Side-chain replacements in a minibinder against an HTH LytTR-type domain-containing protein

The target was an HTH LytTR-type domain-containing protein from Bacteroidota.

Target sequence: MKPVETGDQPVEYIFAGGMSFRYLNMLLNEELTIMRRKDTGSGEIPDAGKRILVRKGREFMVIRYEDVAYFFIENGVSYLIDAKSHCKYIMAQPLRNIELTVNSKYFFRVTKKYLVNINAVVKFRPMKKGKLEVQLSPDPKEAVVISQLKAGTFKRWLMEN

Starting binder sequence: DFMEALKRALAKAAELGIANGLSEDQIQDLFKFVVYHMKDGKTEKETIKAVKNVVKTTVEQNQ

All structures and effects of sequence changes described here were inferred from computer predictions rather than measured.

1. The first candidate changed binder Glu15 to Val and Asp29 to Glu. Glu15, on helix 1, had grazed target Ile14, while Asp29, on helix 2, had formed a salt bridge with target Arg55. When introduced together, the replacements impaired predicted binding, and the starting design remained the running best. The variant could not be placed reliably on the target, so neither replacement could be singled out.

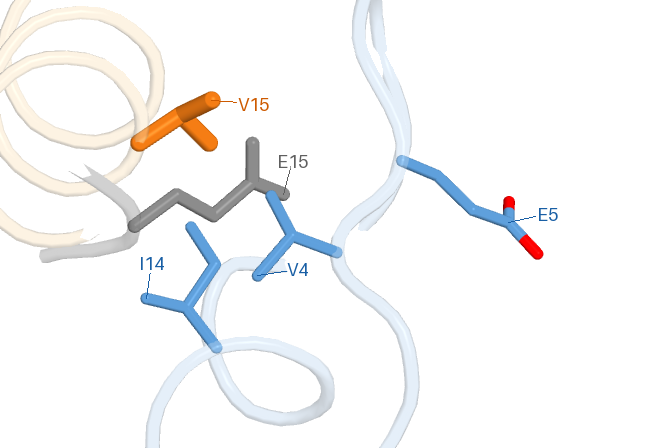
Binder Glu15 to Val is shown near target Val4, Glu5 and Ile14, with the old side chain gray, the new one orange and target residues blue. The close-ups each come from a single predicted structure, whose polar contacts are dashed; the discussion ignores those that don't recur across predictions.

2. Next came binder Leu6 to Arg and Tyr36 to Phe. Leu6 had rested against target Leu28, and Tyr36 had hydrogen-bonded to target Glu31 while touching Met35, Ala92 and Gln93. With this pair, modelled binding got worse, and both were dropped. No dependable binding arrangement emerged. Either a charge beside a hydrophobic residue or the loss of the tyrosine hydroxyl could have been responsible.

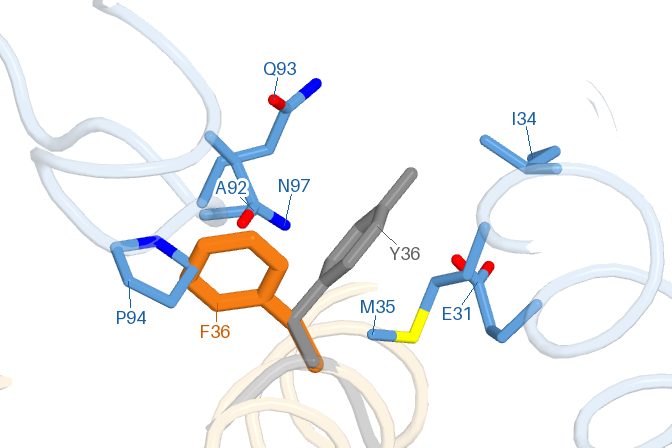
Binder Tyr36 to Phe is overlaid on the earlier pose, near target Glu31, Met35, Ala92 and Gln93.

3. Binder Tyr36 to Ser, made alone, removed the ring that had lain against target Glu31, Met35, Ala92 and Gln93. The variant's predicted engagement with the target faded, and Tyr36 stayed. The binder's placement was uncertain, but serine was probably too short to span the same surface, despite keeping a hydroxyl.

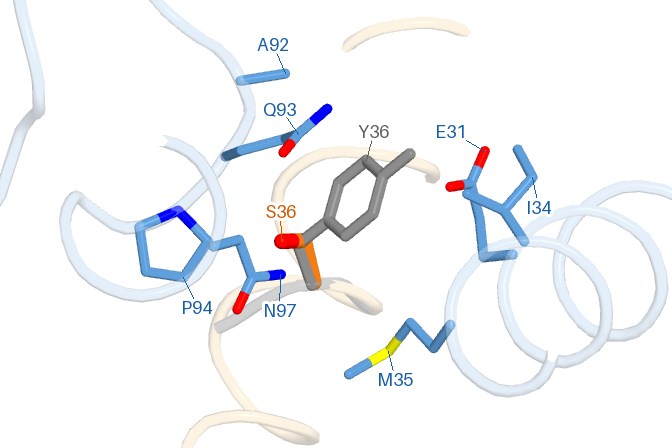
Binder Tyr36 to Ser is overlaid on the earlier pose, near target Glu31, Met35, Ala92 and Gln93.

4. Binder Gln28 to Asn shortened a side chain that had touched target Leu27, and Tyr36 to Trp enlarged the ring beside target Glu31 and Ala92. The computed effect on binding was unfavorable, and neither was kept. No trustworthy complex was obtained. Phe, Ser and Trp had now all appeared in poorer candidates, suggesting that tyrosine suited position 36, although only Ser was tested alone.

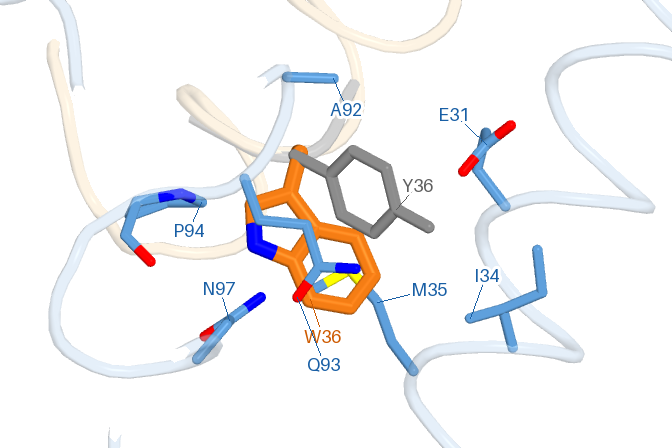
Binder Tyr36 to Trp is overlaid on the earlier pose, near target Glu31, Met35, Ala92 and Gln93.

5. This candidate combined binder Ile18 to Val with Phe33 to Tyr. Ile18 had made no consistent target contact, whereas Phe33 had sat against target Val77 and Ala92. These replacements weakened predicted binding and were discarded. The new contacts could not be established, though an added hydroxyl may have been unwelcome on that nonpolar patch.

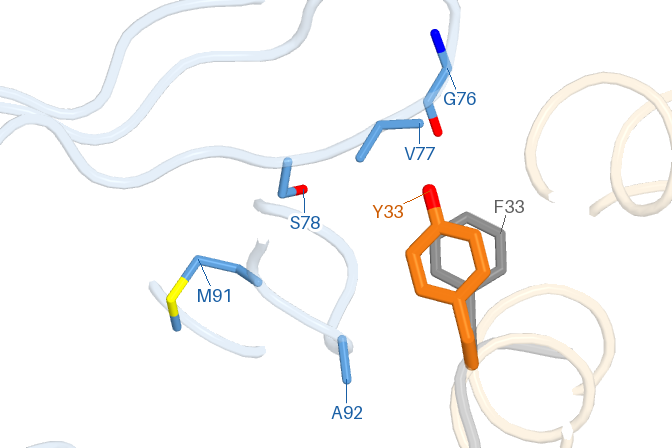
Binder Phe33 to Tyr is superimposed on the earlier pose, beside target Val77, Met91 and Ala92.

6. Binder Glu24 to Ala altered a helix 2 residue with no lasting hold on the target. Here, expected binding got worse, so Glu24 was retained. The variant had no well-defined position on the target, and the contacts did not explain the result.

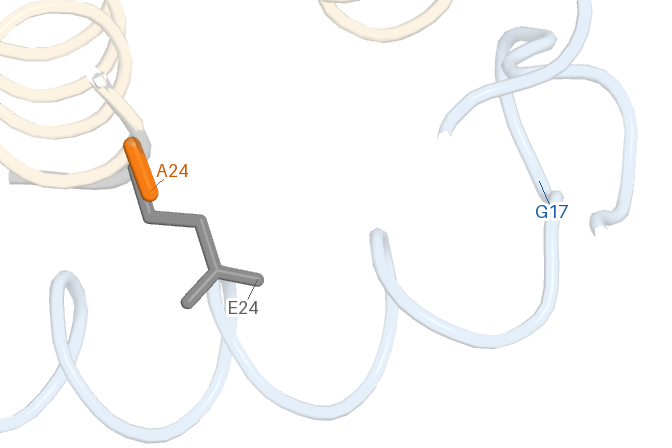
Binder Glu24 to Ala is shown with target Gly17.

7. Binder Ala14 to Trp put a large ring on helix 1, where alanine had made no regular target contact. Modelled engagement faded, and the replacement was set aside. Crowding was conceivable, but there was no reliable structure to support that explanation.

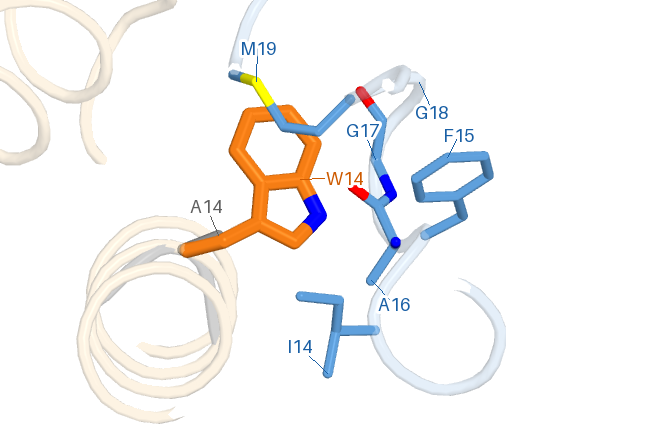
Binder Ala14 to Trp is overlaid on the earlier pose, beside target Ile14 through Met19.

8. Binder Phe31 to Leu was paired with Thr58 to Ala. Phe31 had leaned on target Leu24 and Leu27, and Thr58 had only brushed target Ile90. The prediction for binding was unfavorable, leaving the starting design as the running best. The bound arrangement was unresolved. Leucine may have covered the target's leucines less fully than the ring had, but its effect was not isolated.

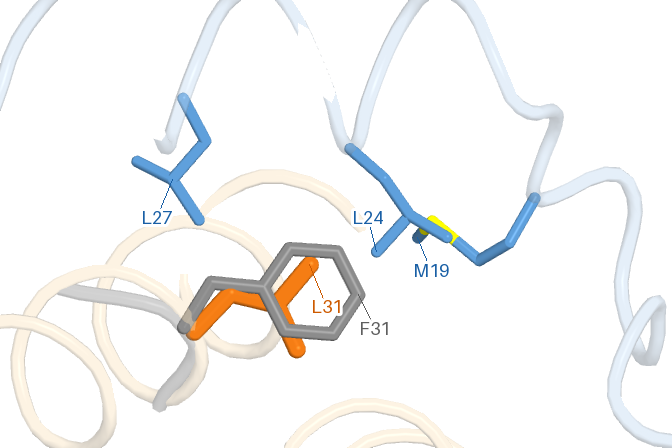
Binder Phe31 to Leu is superimposed on the earlier pose, near target Met19, Leu24 and Leu27.

9. The next replacements were binder Lys7 to Gln and Asn53 to Val. Lys7 had lacked a stable target partner, and Asn53, on helix 3, had hydrogen-bonded to the backbone of target Asn75. Together they greatly improved predicted binding, and this candidate became the running best. Gln7 now lay against target Phe15, and Val53 against target Val77. The binder also shifted: its Val35 reached target Leu27 and Leu28, and its Tyr36 gained a hydrogen bond to target Glu30. Meanwhile, binder Phe31, Lys32 and Tyr36 lost touch with target Leu27, Glu31 and Met35, respectively. Better hydrophobic packing plausibly drove the gain, but neither replacement could be credited alone.

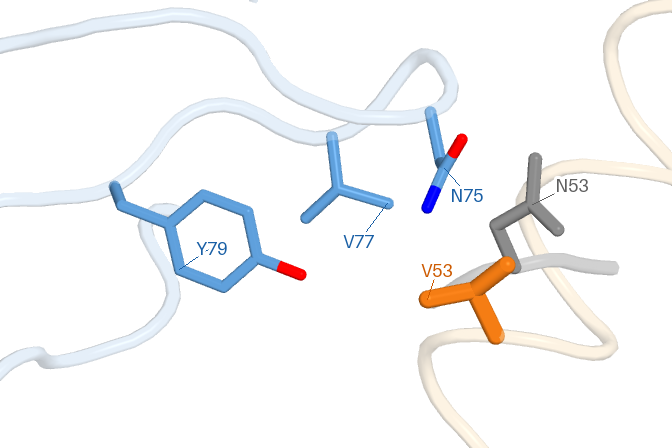
Binder Asn53 to Val is shown with target Asn75, Val77 and Tyr79.

10. With Gln7 and Val53 in place, this candidate changed binder Asp25 to Tyr and Gln26 to Lys. Asp25 had formed a salt bridge with target Arg55, while Gln26 had touched that arginine and hydrogen-bonded to the backbone of target Gly57. Computed binding got far worse, and both were rejected. No convincing placement remained. Removing a negative charge and adding a positive one near target Arg55 and Arg58 may have turned attraction into repulsion.

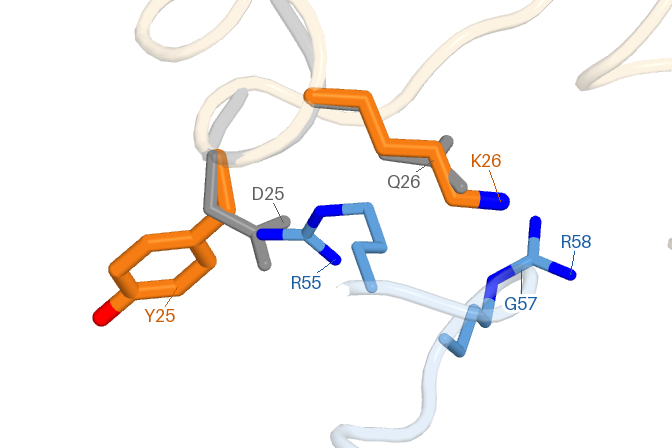
Binder Asp25 to Tyr and Gln26 to Lys are overlaid on the earlier pose, near target Arg55, Gly57 and Arg58.

11. Binder Asp29 to Phe exchanged a salt-bridge partner of target Arg55 for an aromatic ring. The variant's predicted engagement intensified, making it the running best. Phe29 settled against target Ile90, Met91 and Ala92. Covering this hydrophobic patch was probably worth more than the salt bridge, since charged groups must shed favorable interactions with water to pair. The glutamate in candidate 1 had offered no comparable nonpolar surface.

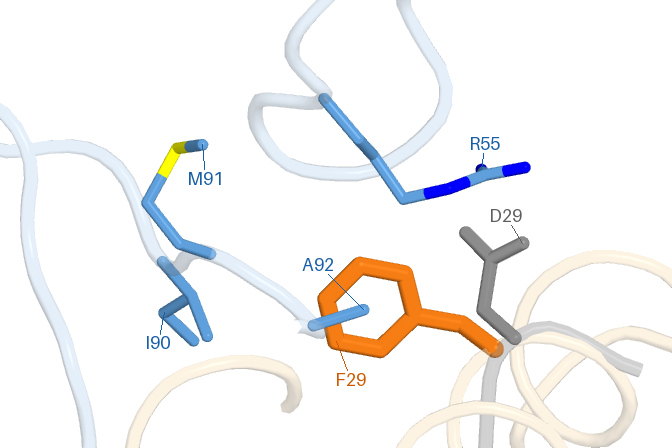
Binder Asp29 to Phe is shown with target Arg55, Ile90, Met91 and Ala92.

12. Binder Val35 to Ile, made on the design carrying Phe29, enlarged a side chain that had touched target Leu27 and Leu28. The modelled effect on binding was roughly neutral, and Val35 stayed. Ile35 kept target Leu28 but not Leu27, while binder Tyr36 picked up target Pro94. The extra carbon seemed to redistribute contacts without a net benefit.

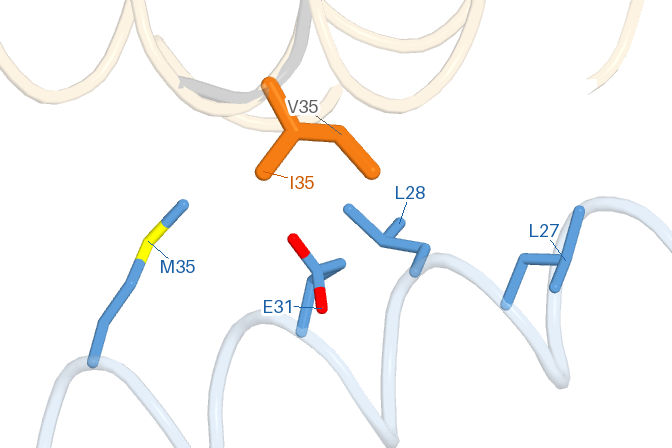
Binder Val35 to Ile is shown near target Leu27, Leu28, Glu31 and Met35, with the old binder overlaid on the new pose.

13. Binder Lys12 to Glu and Lys32 to Asp each reversed a charge. Lys12 had made no persistent target contact, and Lys32 had lain along target Leu27. Introducing them impaired predicted binding, so both lysines were kept. Glu12 likewise found no steady partner, while Asp32 hydrogen-bonded to target Tyr23 and binder Tyr36 reached target Pro94. The new bond may not have repaid the lost packing of lysine's long chain, or the change in overall charge may have mattered.

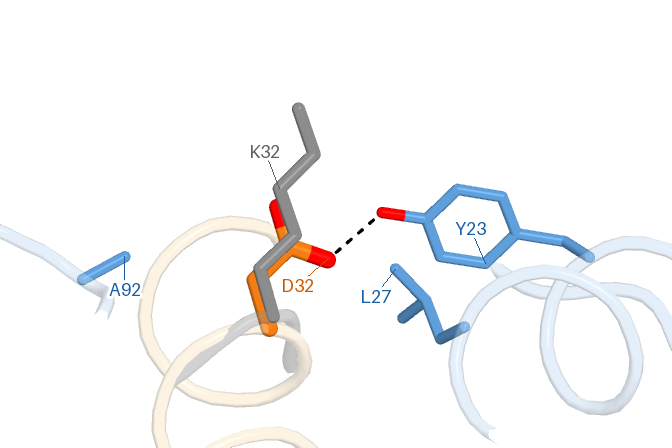
Binder Lys32 to Asp is shown with target Tyr23, Leu27 and Ala92.

14. Binder Ala50 to Arg lengthened a helix 3 residue that had rested on target Gly76. In this case, expected binding stayed about where it was, and the running best was unchanged. Arg50 still touched Gly76 and hydrogen-bonded to its backbone, but binder Gln7 lost contact with target Phe15. These changes may have cancelled out, or each may have mattered little.

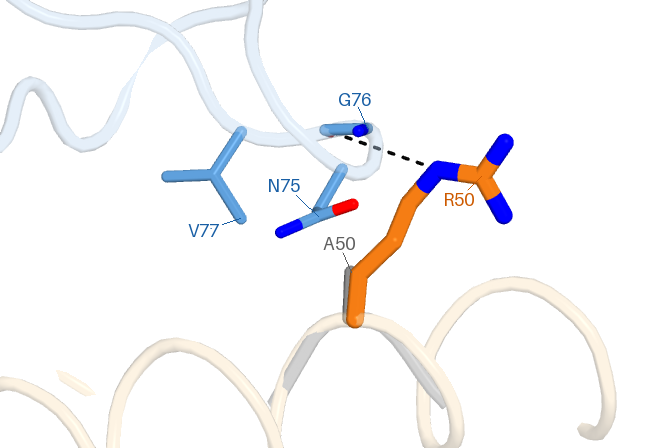
Binder Ala50 to Arg is shown with target Asn75, Gly76 and Val77.

15. Binder Gln61 to Thr shortened a residue that had touched target Lys56 and hydrogen-bonded to the backbone of target Gly57. Computed engagement remained roughly steady, and the replacement was not carried forward. Thr61 made no sustained target contact, and binder Gln26 also lost its bond to Gly57. The hydrogen bonds to this target loop therefore appeared dispensable, perhaps because water could substitute for them.

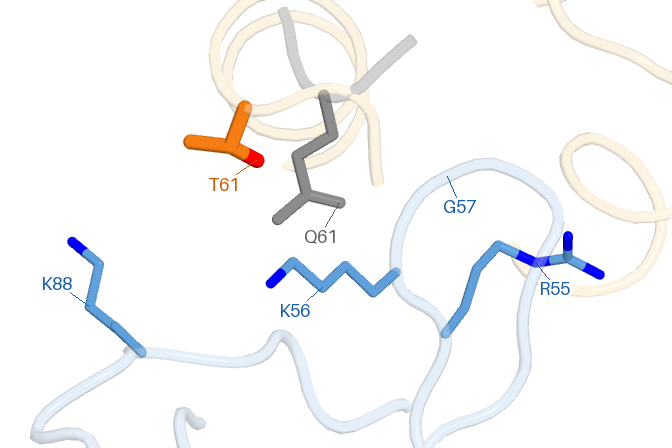
Binder Gln61 to Thr is shown with target Arg55, Lys56, Gly57 and Lys88.

16. Binder Leu6 to Ile came with Val54 to Glu. Leu6 had only skimmed target Leu24, whereas Val54 had nestled against target Val77 and Ile90. The predicted effect on binding was strongly unfavorable, and the pair was dropped. The binder adopted a different pose, with its Ile6 grazing target Met35 and its Glu54 lacking any firm contact. The cost of burying a carboxylate on a hydrophobic patch was the likelier cause, though Ile6 could have contributed.

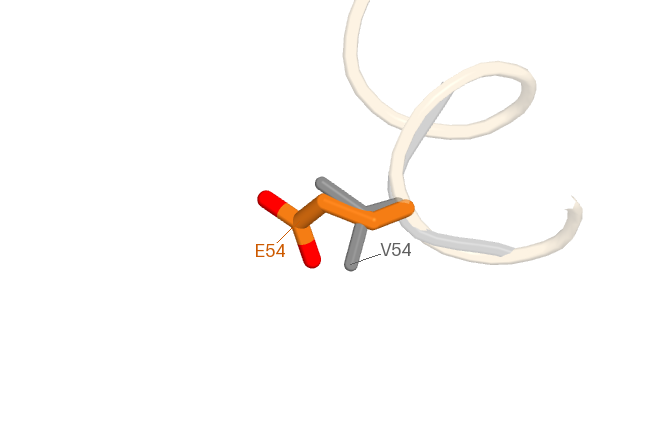
Binder Val54 to Glu is shown with the old binder overlaid on the new pose and no target residue near enough to draw.

17. This candidate changed binder Phe33 to Ile and Lys39 to Arg. Phe33 had covered target Val77 and Ala92, and Lys39 had touched target Leu28. The replacements weakened modelled binding and were not kept. Ile33 reached only Ala92, Arg39 lay against target Leu32 instead of Leu28, and binder Gln7 parted from target Phe15. Together with candidate 5, this suggested that position 33 preferred a plain aromatic ring, although neither test changed it alone.

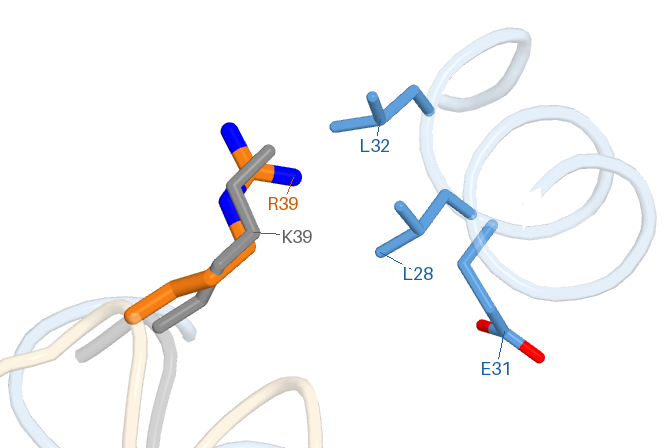
Binder Lys39 to Arg is shown with target Leu28, Glu31 and Leu32.

The best design overall was candidate 11, carrying Lys7 to Gln, Asp29 to Phe and Asn53 to Val. Its interface was modelled with confidence, and its predicted binding was far better than that of the starting design.

Final binder sequence: DFMEALQRALAKAAELGIANGLSEDQIQFLFKFVVYHMKDGKTEKETIKAVKVVVKTTVEQNQ

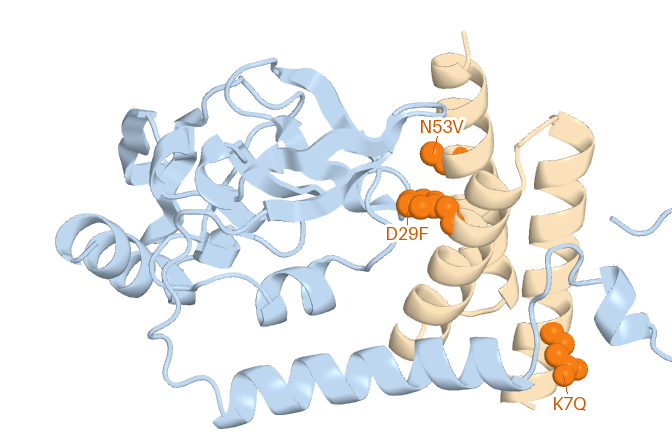
The whole final complex is shown with the target pale blue, the binder pale orange and the changed binder side chains Gln7, Phe29 and Val53 as orange spheres.

The predictions favored nonpolar cover for target Val77, Ile90, Met91 and Ala92, supplied by phenylalanines at binder positions 29 and 33 and valines at 53 and 54. Beside that patch, the favored design kept binder Tyr36 against target Ala92 and Gln93, binder His37 bonded to the Ala92 backbone, and binder Asp40 paired with target Arg96, though His37 and Asp40 were never varied. Another hydrophobic surface, formed by target Phe15, Met19, Leu27 and Leu28, was met by binder Leu10, Phe31 and Val35 and by the long side chains of Gln7, Lys32 and Lys39. Binder positions 35, 50 and 61 tolerated Ile, Arg and Thr, respectively, without clear gain.

The predictions disfavored Trp at binder position 14, Ala at 24 and Ser at 36. Paired replacements also argued, less directly, against an acid at 32 or 54, a smaller side chain at 31, departures from Phe33 or Tyr36, and a more positive charge facing target Arg55. Overall, they favored well-fitted hydrophobic contact over additional hydrogen bonds.